# Designing an antibody Fv against an MmcQ/YjbR family protein

The target is an MmcQ/YjbR family DNA-binding protein from Lactobacillales.

Target sequence: MSNRKIIALIFEKDEKLMINLKLKPQHGELMRSRNGVYPGYHMNKTHWNTITVNKTDVSKNELINMIRESDKLTQ

Starting Fv, with heavy chain (HC) and light chain (LC) each numbered sequentially: VH: EVQLVQSGAEVKKPGESLKISCKGSGYTFTDDPIGWVRQMPGKGLEWMGMILPENSATRYSPSFQGQVTISADKSITTAYLQWSSLKASDTAMYYCARLDDLDLIYVFDPWGQGTLVTVSS VL: DIVMTQTPLSSPVTLGQPASISCRSSQSIEDDYGDNYLSWLQQRPGQPPRLLIYKGSNRASGVPDRFSGSGAGTDFTLKISRVEAEDVGVYYCMQGLYVPYTFGGGTKVEIK

Predicted structure:
């Protein structure tokens, strides 16, 4: 059978849309200075970060790049 | 070829301001963080902080927080290290380095040639 | 802050003979996925640092195979199998996992 690769976890909490993404630890240190970016909710906090997608100053292009990074890191 | 070219040596007096530069070429400047490292005369290496040029997000070593400003201008692929008021103890060699993705971690490669800053009365 | 302790402080070596440098961290720099955030840097006299080894054991591009790194967690070693004149300089270990990133105090390799 197949193993599921978890690139991103999308969930809703307190009526906010959240996404958990895996980043290089050094990249995560930089991104957590942005509004709406937090240590990973219910995830390993060294690599995982939670972004409140509808309440962040992270741009769409930045988010796409972060998803791309999470994909590379989870392979 | 990826290169980081730093601005030339500086001789300053205490109390003066200074902004030194690190120009990147041969890669997509906005994709990778730039770190700054101090080497005091005859001493080892000290990480000062880093910046992600795409969004100007910064992270400072606690020892340098509030002592320097790290910035970038992505339109000219250049990062900066800045003092508002130099002290004699700021006399050192200053390196920039790219945080390059090697096998899914960031490592410091390459390094700039260094900028010697001398602060004396 | 993670303290990186290098030994020896100075390593005088006869040309063609091996050199071995130890680096120990005050806490593990291995992440939960088994990656070690340990780099080895070479600083030749009058030059900027140069990356030699990353992830504890991987040679950077263009680094001769006489350089090798080993170790995990808190205990790392850089070896030069046959020291050449161009290897004179100061070698630093560096951890890149936890802010502030920190360096060892350096090991001077010189020809005796």
């Amino acid at each position: 059978m197949s193993n599921r690769k978890i690139i991103a976890l999308i969930f809703e909490k307190d009526e906010k849309l959240m996404i958990n993404l895996k980043l290089k630890p050094q990249h995560g240190e930089l991104m957590r200075s942005r509004n709406g970016v937090y240590p990973g909710y219910h995830m390993n906090k060294t690599h995982w970060n939670t972004i409140t997608v509808n309440k962040t100053d992270v741009s769409k292009n930045e988010l796409i790049n972060m998803i791309r990074e999470s994909d590379k890191l989870t392979q | 070829e990826v290169q980081l070219v730093q601005s030339g040596a500086e001789v300053k007096k205490p109390g003066e301001s200074l902004k030194i530069s690190c120009k990147g070429s041969g890669y997509t400047f906005t994709d990778d963080p730039i770190g700054w490292v101090r080497q005091m005369p005859g001493k080892g290496l000290e990480w000062m902080g880093m910046i992600l040029p795409e969004n100007s997000a910064t992270r400072y070593s606690p020892s340098f927080q509030g002592q320097v400003t790290i910035s970038a201008d992505k339109s000219i692929t250049t990062a900066y290290l800045q003092w508002s008021s130099l002290k004699a103890s700021d006399t050192a060699m200053y390196y920039c380095a790219r945080l390059d993705d090697l096998d899914l971690i960031y490592v410091f490669d390459p390094w700039g040639q260094g900028t010697l800053v001398t602060v004396s009365s | 802050d993670i303290v990186m302790t290098q030994t020896p402080l100075s390593s005088p070596v006869t040309l063609g003979q091996p050199a071995s440098i130890s680096c120990r961290s005050s806490q593990s720099i291995e992440d939960d996925y088994g990656d070690n955030y340990l780099s080895w840097l070479q600083q030749r006299p009058g030059q900027p640092p140069r990356l030699l080894i990353y992830k504890g054991s991987n040679r950077a591009s263009g680094v001769p195979d006489r350089f090798s790194g080993s170790g995990a967690g808190t205990d790392f070693t850089l070896k030069i199998s046959r020291v050449e004149a161009e290897d004179v300089g100061v070698y630093y270990c560096m951890q890149g996992l936890y802010v502030p990133y920190t360096f060892g105090g350096g090991t001077k390799v010189e020809i005796k």

All structures and binding outcomes here are computed, not measured.

## The CDR-H3 and CDR-L1 loops

Round 1. Suppose HC I51T/Y106D and LC D32F enter the starting design. What happens to binding?

Result: It is predicted to weaken sharply. HC Y106 originally lies against target K24, Q26 and H27, with a backbone hydrogen bond to Q26. LC D32 hydrogen-bonds to target N44, and HC I51 only grazes target L30. The variant cannot be placed reliably. Replacing a broad ring with a small acid is a plausible cause, but the mutations cannot be judged separately.

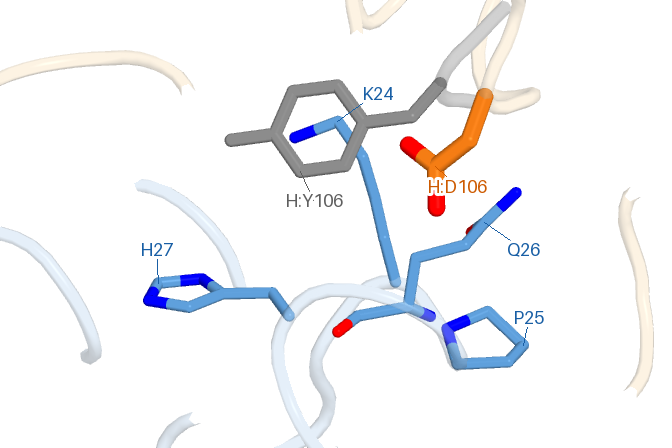
HC Y106D is overlaid on the earlier pose, with the old side chain gray, the new one orange, and target K24, P25, Q26 and H27 blue. Only one of the repeated predictions is pictured each time, with dashes for its possible hydrogen bonds; the text follows the consensus of the predictions, so the two can differ.

Round 2. Would dropping HC L104G from the panel mean missing a better binder?

Result: No, predicted binding falls steeply. The leucine rests against target L73, and with glycine no dependable binding arrangement emerges. Glycine removes a hydrophobic side chain and frees the backbone, and either change could unsettle CDR-H3.

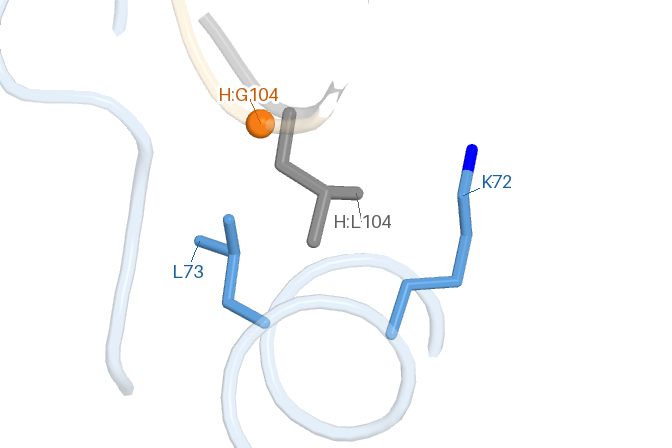
HC L104G is overlaid on the earlier pose near target K72 and L73.

Round 3. Is LC Y37S likely to reinforce the interaction?

Result: No, it is expected to undermine it severely. The tyrosine covers target P25 and Q26 and hydrogen-bonds to target H47. Serine keeps a hydroxyl but lacks the ring's reach and surface, which may explain why the variant finds no convincing position.

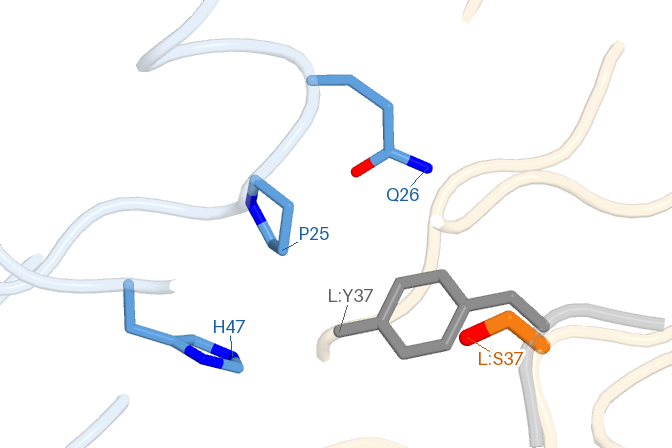
LC Y37S is overlaid on the earlier pose beside target P25, Q26 and H47.

Round 4. Does HC L99P with LC Y33L improve binding?

Result: No, modelled binding is much worse. LC Y33 leans on target K22 and H47, while HC L99 just brushes target Q26. Proline might distort CDR-H3, and leucine offers nothing polar to the target lysine. The variant's placement is uncertain, however, and neither mutation is isolated.

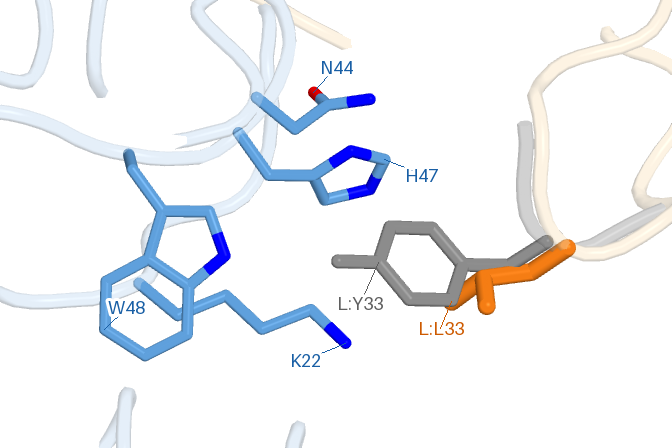
LC Y33L is overlaid on the earlier pose among target K22, N44, H47 and W48.

Round 5. Suppose HC D100A is introduced. How does binding respond?

Result: It is predicted to improve, making this the best design so far. Neither the aspartate nor the alanine touches the target consistently, and LC Y37 loses its packing against target Q26, so the contacts do not explain the gain. Removing the charge may affect the loop's shape. HC A100 is carried forward.

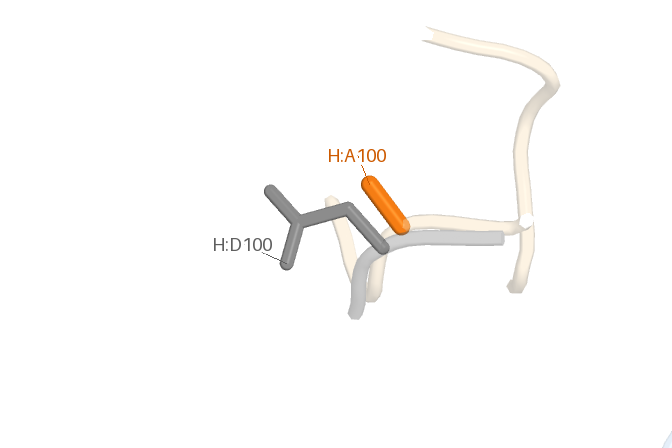
HC D100A is shown with no target residue near enough to draw.

Round 6. Would leaving out HC D101E cost us a better binder?

Result: No, computed binding drops far below the best design so far. HC D101 sits against target K24 and forms a salt bridge with it. Glutamate keeps the charge but adds a methylene, and no reliable complex results. This suggests that the site is sensitive to side-chain length.

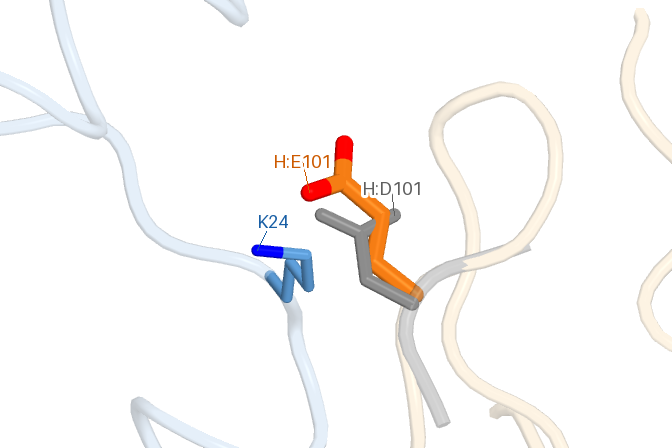
HC D101E is overlaid on the earlier pose next to target K24.

Round 7. Is HC Y106W with LC Y33D likely to strengthen the interaction?

Result: Yes, it is predicted to be stronger, and both mutations join the best design so far. LC Y33 had touched target K22 and H47 and hydrogen-bonded to target W48, whereas the aspartate makes a salt bridge with K22. HC W106 preserves the contacts of the tyrosine it replaces. Nearby, LC D32 takes over from LC Y37 in hydrogen-bonding to target H47, and HC L104 eases off target L73. The new charge pair is an attractive explanation, though neither mutation is tested alone.

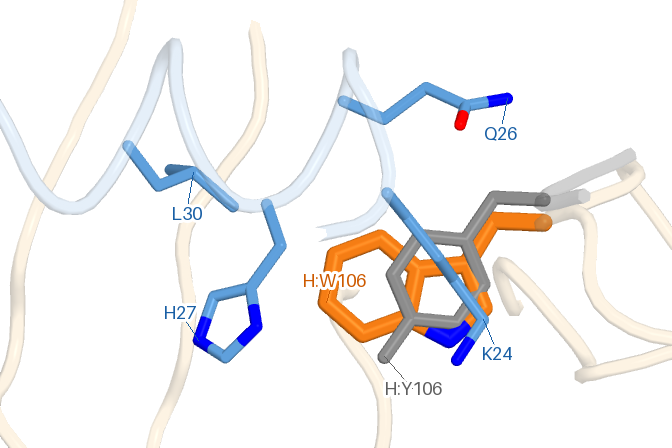
HC Y106W is shown with target K24, Q26, H27 and L30.

## CDR-L3 and the heavy-chain loops

Round 8. Does HC D101P with LC V99P improve binding?

Result: No, predicted binding is far worse. LC P99 still meets target E29, as the valine does, but HC P101 gives up both the packing and the salt bridge with target K24. That loss is the likelier cause, although either proline could also strain its loop.

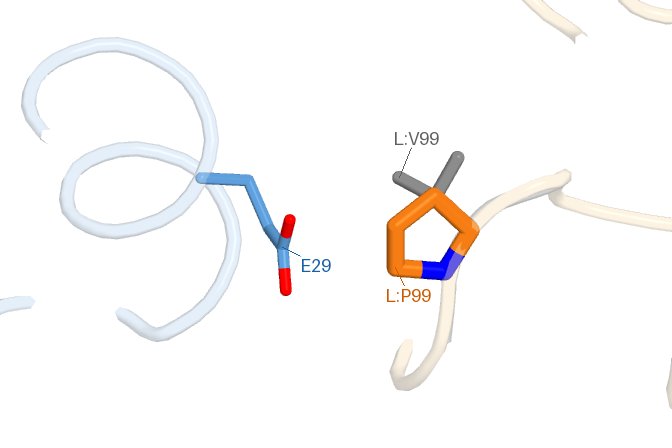
LC V99P is shown beside target E29.

Round 9. Suppose HC L52A and LC G96D go in together. What happens to binding?

Result: Little change is predicted, and neither is kept. LC D96 retains the backbone hydrogen bond to target Q26 and adds a side-chain bond to it. Meanwhile, the small HC A52 hardly reaches target L30, which the leucine had rested against. A gain and a loss may cancel, or both may be minor.

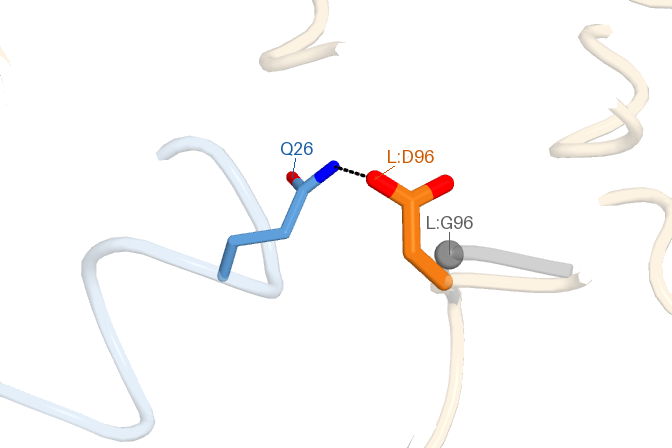
LC G96D is shown beside target Q26.

Round 10. Would skipping HC W106Q mean overlooking a better binder?

Result: No, modelled binding declines greatly. Glutamine keeps the contacts with target K24 and Q26, and it hydrogen-bonds to the backbone of target H27 instead of lying against that residue. The added bond apparently cannot replace a broad, rigid aromatic surface.

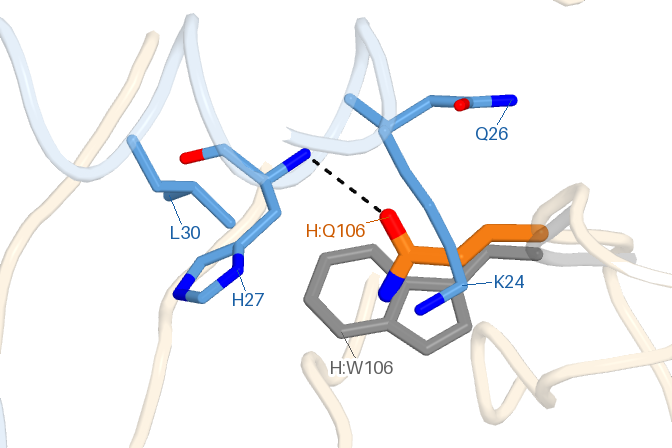
HC W106Q is shown with target K24, Q26, H27 and L30.

Round 11. Is HC L104G likely to reinforce the interaction when made in the best design so far?

Result: No, it is expected to weaken it. Here the leucine only skims target K24, K72 and L73, and glycine remains in faint contact with K24 and L73. HC R59 also loses its packing against target E29. A penalty despite so little direct contact suggests that leucine helps shape the loop, which would fit round 2 as well.

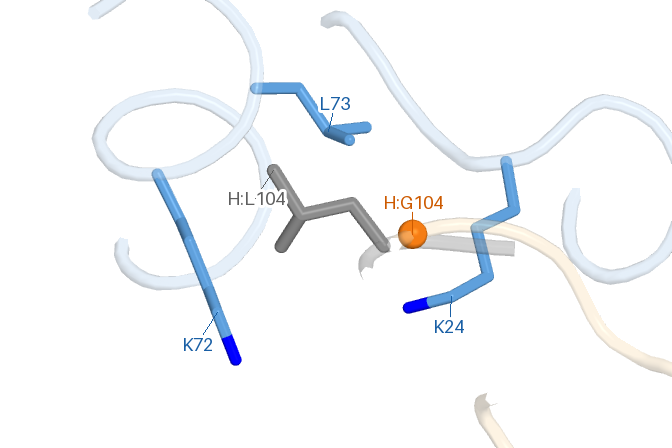
HC L104G is shown near target K24, K72 and L73.

## The surface around target Q26 and L30

Round 12. Does HC M50L improve binding?

Result: No, it makes predicted binding worse. Both side chains contact target L30, but the surroundings rearrange. HC P33 and A57 lose their hold on that target leucine as HC R59 and W106 come against it, and LC Y101 loses its packing with target Q26. Flexible, unbranched methionine may fit this space better than branched leucine.

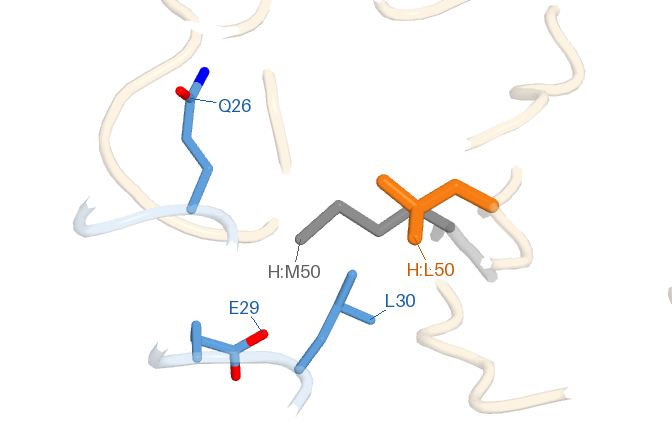
HC M50L is shown with target Q26, E29 and L30.

Round 13. Suppose the binder receives HC I105F and LC Y101F. What becomes of binding?

Result: It is predicted to weaken greatly. LC F101 still lies against target Q26, and HC 105 stays peripheral, brushing target K24 before and both K24 and Q26 afterward. HC D101 loses its packing against target K24, although contacts form elsewhere with target L30 and L73. Extra bulk may disturb CDR-H3, or the missing LC hydroxyl may matter. The contacts do not settle it.

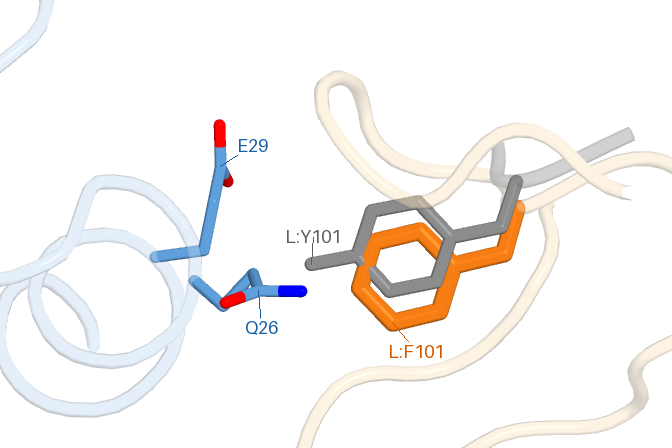
LC Y101F is shown with target Q26 and E29.

Round 14. Would discarding HC W106Y with LC D32H/D33L mean losing a better binder?

Result: No, computed binding is much poorer. HC Y106 reproduces the tryptophan's contacts. LC H32 still touches target N44 and H47 but lacks the aspartate's hydrogen bonds to them, and LC L33 trades the salt bridge with target K22 for a glancing contact. Losing these acids probably does the damage, though the mutations are not separated.

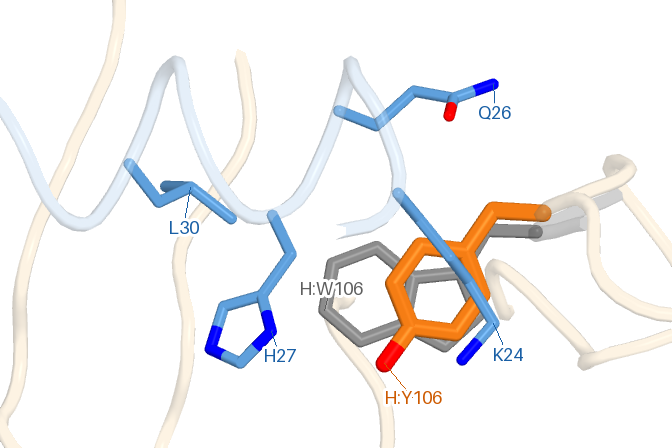
HC W106Y is shown with target K24, Q26, H27 and L30.

Round 15. Is HC L52F likely to reinforce the interaction?

Result: No, the modelled interaction is weaker. Where leucine meets target L30, phenylalanine also reaches target M31 and R34, and the binder shifts. New hydrogen bonds form to the target backbone, but HC P33 and A57 come off target L30, and HC N55 comes off target R34. The larger ring seems to gain its contacts at its neighbours' expense.

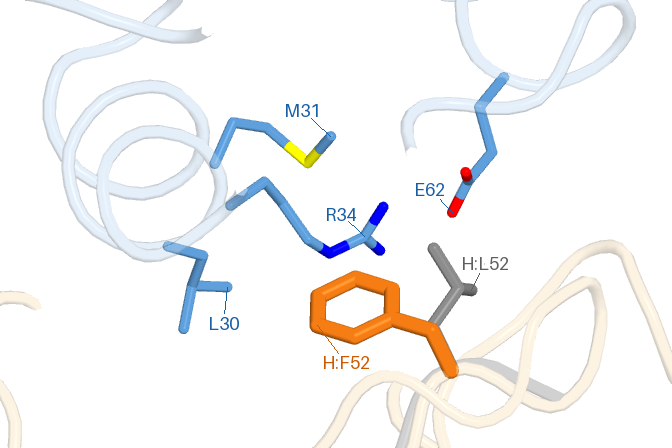
HC L52F is shown near target L30, M31, R34 and E62, with the old binder overlaid on the new pose.

Round 16. Does HC D32S/W106Y with LC G96D improve binding?

Result: Yes, predicted binding improves, and all three mutations are kept. LC D96 again adds a hydrogen bond to target Q26, and HC M50 and L99 now close around that glutamine as LC Y37 withdraws. HC Y106 holds target K24 and Q26 but no longer presses against H27. HC 32 has no lasting target contact before or after. A better fit around target Q26 may be responsible, but no single mutation can claim the gain.

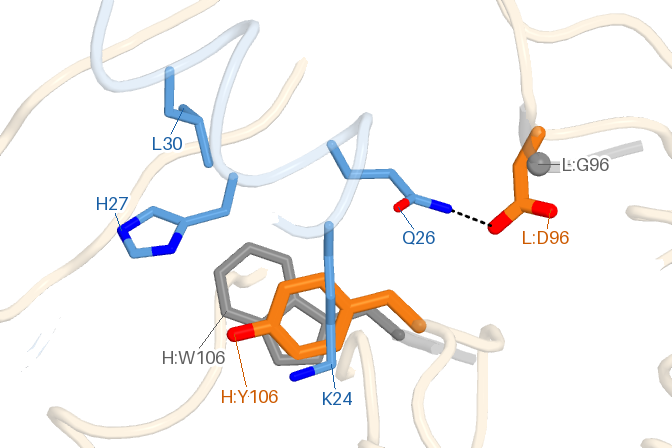
HC W106Y and LC G96D are shown with target K24, Q26, H27 and L30.

## The whole interface

The round 16 design is the best overall, with a confidently modelled interface and far better predicted binding than the start. It carries HC D32S/D100A and LC Y33D/G96D, with HC 106 back at tyrosine.

Final sequence: VH: EVQLVQSGAEVKKPGESLKISCKGSGYTFTDSPIGWVRQMPGKGLEWMGMILPENSATRYSPSFQGQVTISADKSITTAYLQWSSLKASDTAMYYCARLADLDLIYVFDPWGQGTLVTVSS VL: DIVMTQTPLSSPVTLGQPASISCRSSQSIEDDDGDNYLSWLQQRPGQPPRLLIYKGSNRASGVPDRFSGSGAGTDFTLKISRVEAEDVGVYYCMQDLYVPYTFGGGTKVEIK

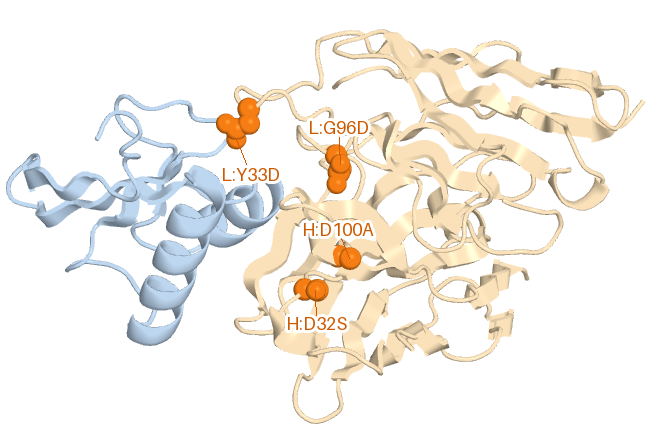
The final complex shows the target in pale blue, the binder in pale orange, and side chains that differ from the start as orange spheres.

What, then, does this target want? The predictions favor enclosing target Q26, with an aromatic ring at HC 106, support from HC M50, HC L99 and LC Y101, and possibly a hydrogen-bonding aspartate at LC 96. They favor aspartates at HC 101 and LC 33, facing target K24 and K22 respectively. The best design also keeps LC D31 and D32 bonded to target H47 and N44, and HC R59 paired with target E29. Target L30 appears to suit the nonpolar cradle of HC P33, M50 and A57.

Acids without a target partner, at HC 32 and 100, appear dispensable. The predictions disfavor lengthening HC D101, placing glycine at HC 104, removing the ring at HC 106 or LC 37, and disturbing the fit around target L30 with leucine at HC 50 or phenylalanine at HC 52.